The target is the chaperone NapD from Alphaproteobacteria.

Target sequence: MLNICGCLVHTMPEMTDSVIAAINEIEGGEVHAQEDGRIVVTVEDTETQRASEQIMDMHQIPGVLTVTLTYHHFEEMGASAPNLDQPTH

Starting minibinder sequence: SMSEKEKIKLLFKLMEELAEKNEEFKKKVKELDGKTANEMIEKYEQINKKAAEMYVAGRKAGMDGVSLPLAVMIQKKKDLDELLAEVDRRLQ

All structures and binding changes described here were computed, and none was confirmed by measurement.

Trial 1 made two swaps in the binder, Y55H and G65S. On helix 2, Y55 had rested against target I4, H32 and T42 and hydrogen-bonded to E30, H32 and T42, while loop residue G65 grazed target H32. Under these swaps, the interface was predicted to become much stronger, and the variant became the working design. H55 kept target I4 and T42 and hydrogen-bonded to Y71, and S65 made a backbone hydrogen bond with target H32. Anchoring the loop may have helped, though neither swap was tested alone.

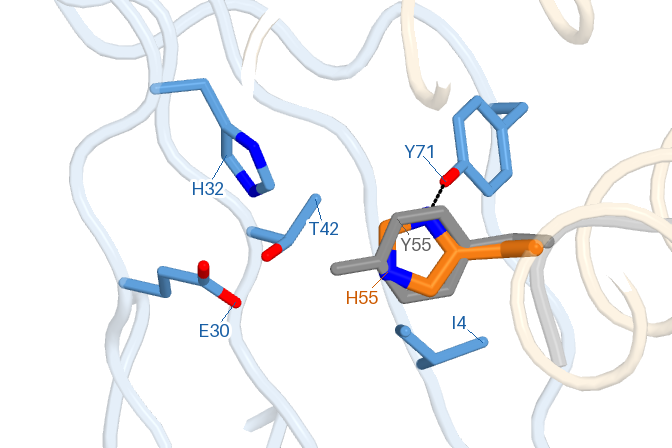
Y55H beside target I4, E30, H32, T42 and Y71, with the old side chain gray, the new one orange and target residues blue. Here and below, any dashes link polar atoms that lie close in one sampled model; the text goes by what most predictions agree on, which may be fewer bonds.

Trial 2 combined Y44F and H55L on helix 2. Binder Y44 had hydrogen-bonded to target D85, and H55 to target Y71. With the pair, the modelled binder appeared to bind far less tightly. F44 met target F74 and L55 stayed against target I4 and T42, but both hydrogen bonds vanished and binder V72 left target Y71. Nonpolar contact probably could not replace the polar links.

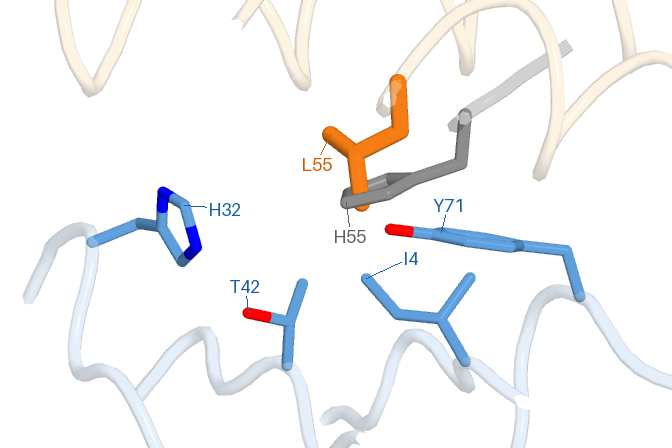
H55L with target I4, H32, T42 and Y71.

Trial 3 paired F12Y with H55L. On helix 1, F12 had lain against target L8, A33, Q34, E35, R38, I39 and V40, while H55 touched target I4, T42 and Y71. The predicted effect on binding was strongly negative. No reliable bound arrangement emerged, so contacts could not show which swap was responsible.

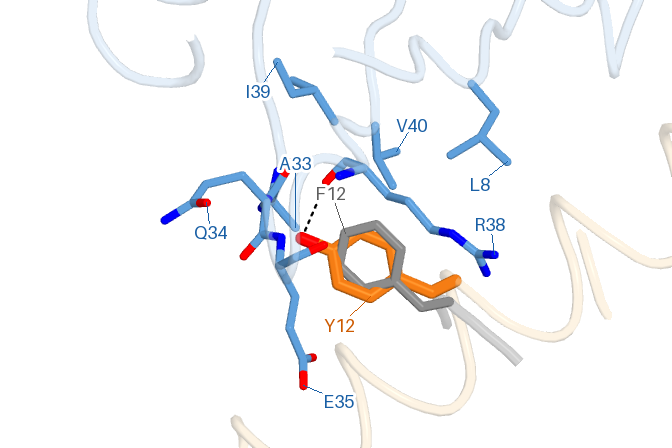
F12Y with target L8, A33, Q34, E35, R38, I39 and V40.

Trial 4 introduced E16K on helix 1 and E53D on helix 2. E16 had formed a salt bridge with target R38, and E53 had only brushed target L2. Predicted affinity, with the working design as reference, fell sharply. Neither new residue held a steady contact, and the binder shifted, bringing Y44 onto target F74 and taking N48 off target Y71. A positive lysine facing an arginine was a plausible cause.

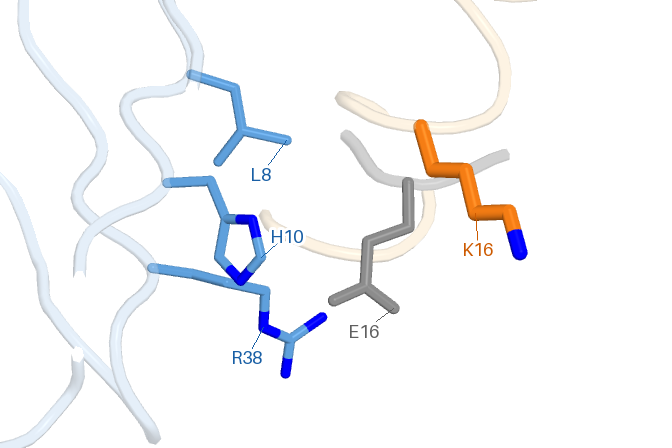
E16K near target L8, H10 and R38.

Trial 5 tested N38T and A52Y, both on helix 2. N38 had grazed target P82, and A52 had sat against target L2 and H73. Computed affinity dropped far below that of the working design. T38 had no steady partner, whereas Y52 touched target L2, N3, I4 and H73 and hydrogen-bonded to the L2 backbone. Binder V29 gained target L84, but N48 lost target Y71. The added contacts did not explain the drop, although the bulky ring may have disturbed how the helix sat.

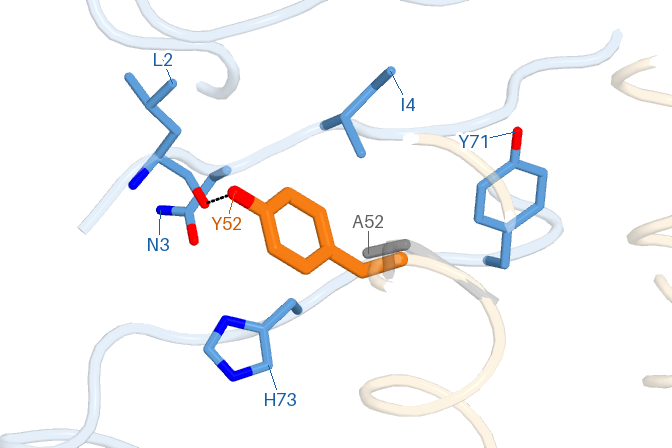
A52Y among target L2, N3, I4, Y71 and H73.

Trial 6 joined F12Y to N22M on helix 1. F12 had covered the patch around target R38 and V40, and N22 had hydrogen-bonded to the backbone of target L69 and T70. The prediction was a large regression from the working design. The binder could not be placed with confidence. Methionine cannot reproduce the amide's hydrogen bonds, but its share of the loss was unresolved.

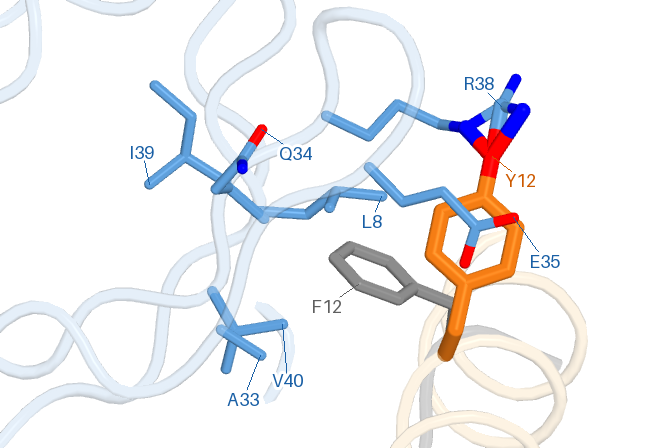
F12Y beside target L8, A33 to E35 and R38 to V40.

Trial 7 made the helix 1 swaps N22F and K26M. N22 had held the target backbone at L69 and T70, and K26 had leaned on target L84. Under these swaps, the interface was expected to become weaker. Neither replacement found a steady partner, although binder H55 gained packing against target Y71. The loss plausibly reflected giving up existing contacts for hydrophobic side chains with nothing to rest on.

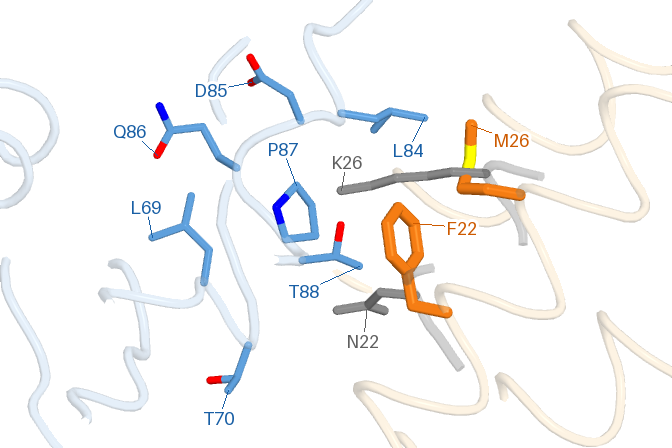
N22F and K26M with target L69, T70 and L84 to T88.

Trial 8 combined F12E and E23D on helix 1. F12 had occupied the patch that includes target L8 and V40, while E23 had no steady target contact. With these swaps, the binder was predicted to bind far less tightly. No dependable pose was found. A charge on that partly hydrophobic surface, close to target E35, was the likelier problem.

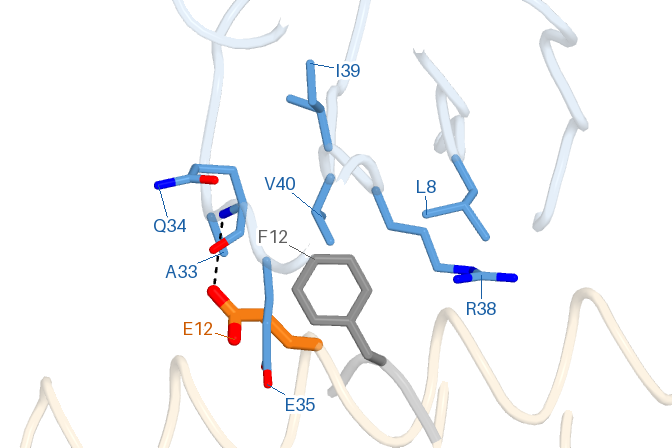
F12E with target L8, A33 to E35 and R38 to V40.

Trial 9 tried Y44W and E45R on helix 2. Y44 had hydrogen-bonded to target D85, and E45 to the backbone of target N83. The computed effect on binding was about neutral, and the swaps were not kept. W44 lay against target L84, R45 had no steady contact, and binder N22 lost its bonds to the target backbone. The tryptophan's packing may have offset the missing hydrogen bonds.

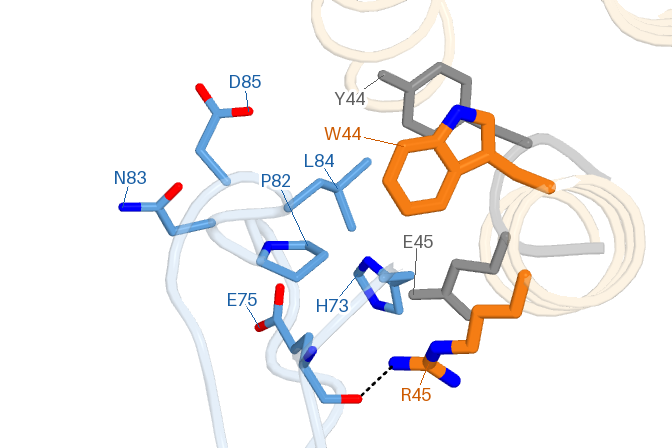
Y44W and E45R near target H73, E75 and P82 to D85.

Trial 10 made the single swap R59A on helix 2, where the arginine had formed a salt bridge with target E44. Predicted affinity decreased greatly from that of the working design. A59 made no steady contact, and binder N22 and N48 lost their links to target L69 and Y71, respectively. The salt bridge therefore seemed to help position the wider interface.

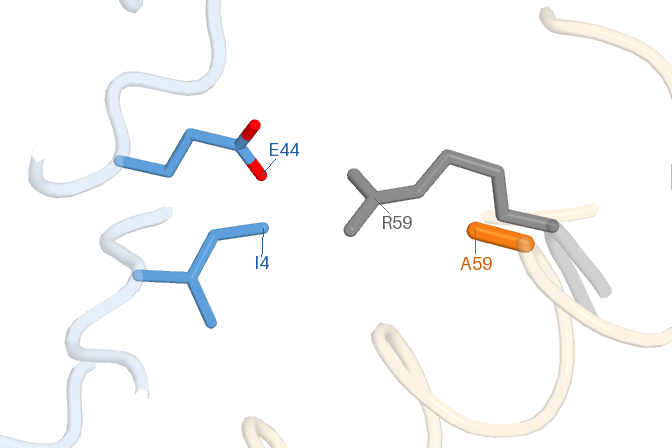
R59A with target I4 and E44.

Trial 11 tested E16V alone, replacing the binder's salt-bridge partner for target R38. Modelled affinity decreased relative to the working design. V16 only skimmed target L8 and R38. The loss was milder than in trial 4, consistent with removing an attraction costing less than reversing the charge, though that trial had also carried E53D.

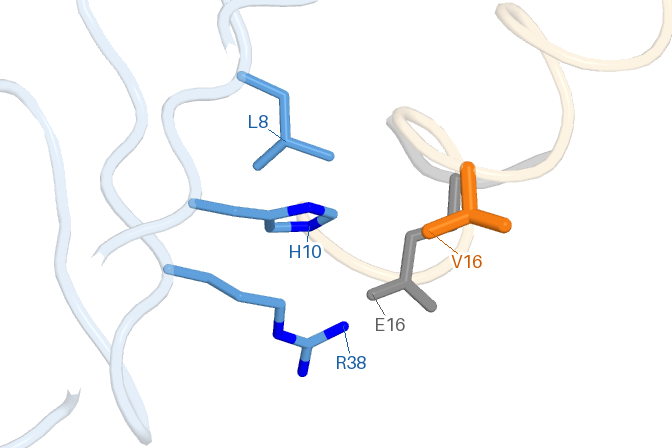
E16V near target L8, H10 and R38.

Trial 12 isolated F12Y, at the ring that had spanned target L8, A33 to E35 and R38 to V40. The computed result was a large step back from the working design. Again there was no trustworthy pose. Tyrosine adds only a hydroxyl, which suggested that the site had no room or partner for that group. This swap alone could have accounted for the losses in trials 3 and 6.

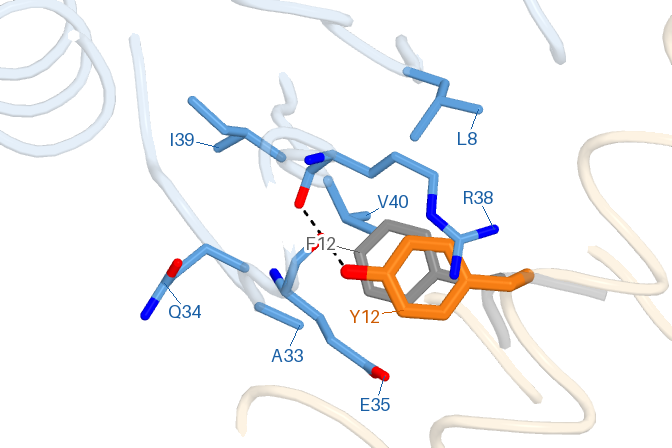
F12Y among target L8, A33 to E35 and R38 to V40.

Trial 13 put F12I at the same position, replacing the ring that had covered that broad patch. Under F12I, the interface was predicted to become stronger, and the swap entered the working design. I12 itself rested only on target R38, but binder K9 gained packing and a salt bridge with target E35, and E16 reached target L8. A smaller, still nonpolar side chain may have let its neighbours settle closer.

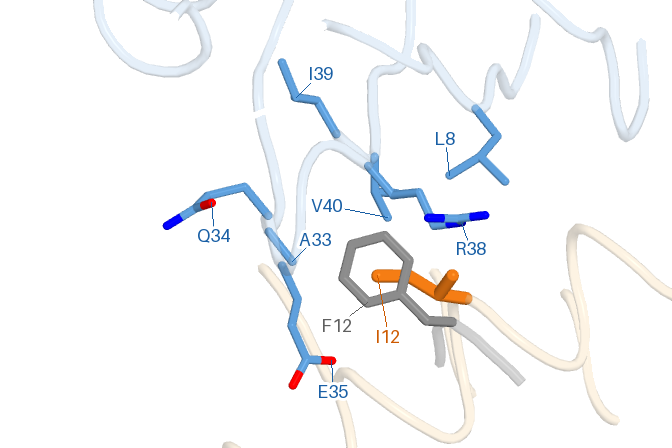
F12I with target L8, A33 to E35 and R38 to V40.

Trial 14 tested K9R on helix 1, where the lysine had lain against target E35 and formed a salt bridge with it. With K9R, the modelled binder appeared to bind about as tightly, and K9 was retained. Arginine made the same contacts, suggesting that the positive charge mattered more than the group carrying it.

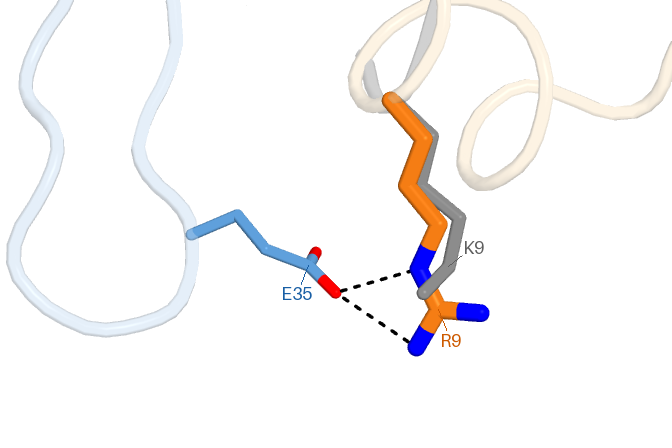
K9R beside target E35.

Trial 15 combined F25Y on helix 1 with H55Y. F25 had touched target L84, while H55 had met target I4 and T42 and hydrogen-bonded to Y71. The predicted effect on binding was positive, and both swaps joined the working design. Y25 had no steady contact, whereas Y55 lay against target I4, H32 and T42 and recovered its hydrogen bonds to E30, H32 and T42. That network was the likelier source of the gain, which would point to G65S as the useful swap in trial 1, but neither inference was tested in isolation.

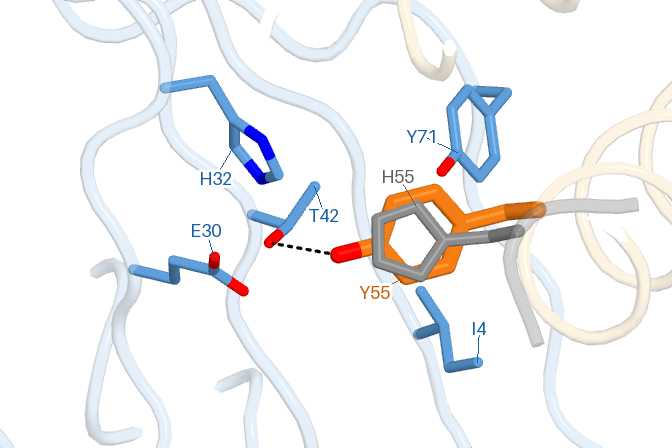
H55Y with target I4, E30, H32, T42 and Y71.

Trial 16 paired M15I on helix 1 with K76Q on helix 3. M15 had nestled against target L8, V40 and T70, and K76 had hydrogen-bonded to the target T70 backbone. Predicted affinity was roughly maintained, and the working design stayed unchanged. I15 kept the same partners, while Q76 scarcely reached target T70. As the pose shifted, binder I12, L18 and Y25 gained target L8, T70 and F74, respectively, while binder I12, K49 and A51 lost target E35, H73 and Y71. These changes apparently balanced.

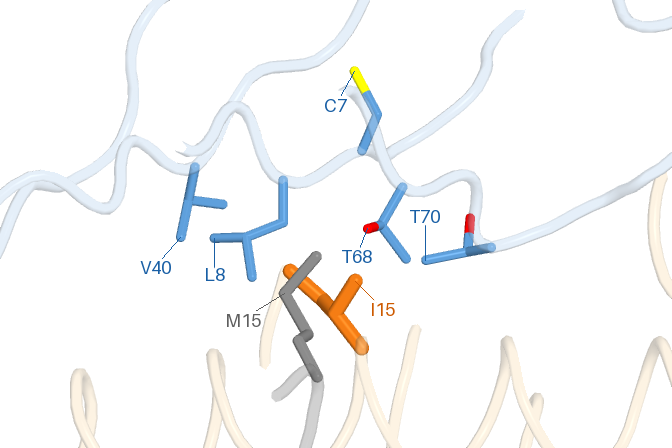
M15I among target C7, L8, V40, T68 and T70.

The best design overall came from trial 15 and was predicted to bind far better than the start. It carried F12I, F25Y and G65S, with position 55 back at tyrosine.

Final sequence: SMSEKEKIKLLIKLMEELAEKNEEYKKKVKELDGKTANEMIEKYEQINKKAAEMYVAGRKAGMDSVSLPLAVMIQKKKDLDELLAEVDRRLQ

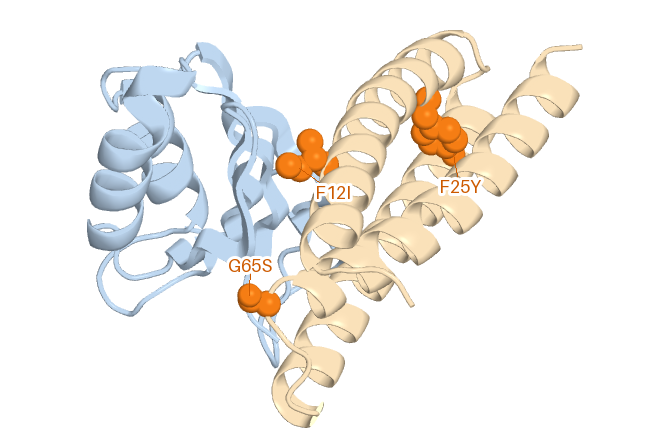
The final complex, with the target pale blue, the binder pale orange and side chains that differ from the start as orange spheres.

On binder helix 1, the predictions favored a nonpolar residue at position 12, with isoleucine ahead of phenylalanine, and an acid at 16 facing target R38. Lysine or arginine served at 9 opposite target E35, and methionine or isoleucine at 15 covered target L8, V40 and T70. On helix 2, they favored arginine at 59 for target E44. Paired swaps gave less direct support to tyrosine at 55 for target E30, H32 and T42, serine at loop position 65 for target H32, and asparagine at 22 for the target T70 backbone. Binder N48, A51, A52, V72 and M73 surrounded target Y71 in the best design, though most of them were never varied.

The predictions disfavored tyrosine at binder position 12 and the loss of either salt bridge at 16 or 59. Glutamate at 12, a bulky ring at 52 and leucine at 55 also fared badly, although each was seen only alongside another swap. Matched charges and side chains that fitted their sites appeared to count for more than how much of the target any one residue touched.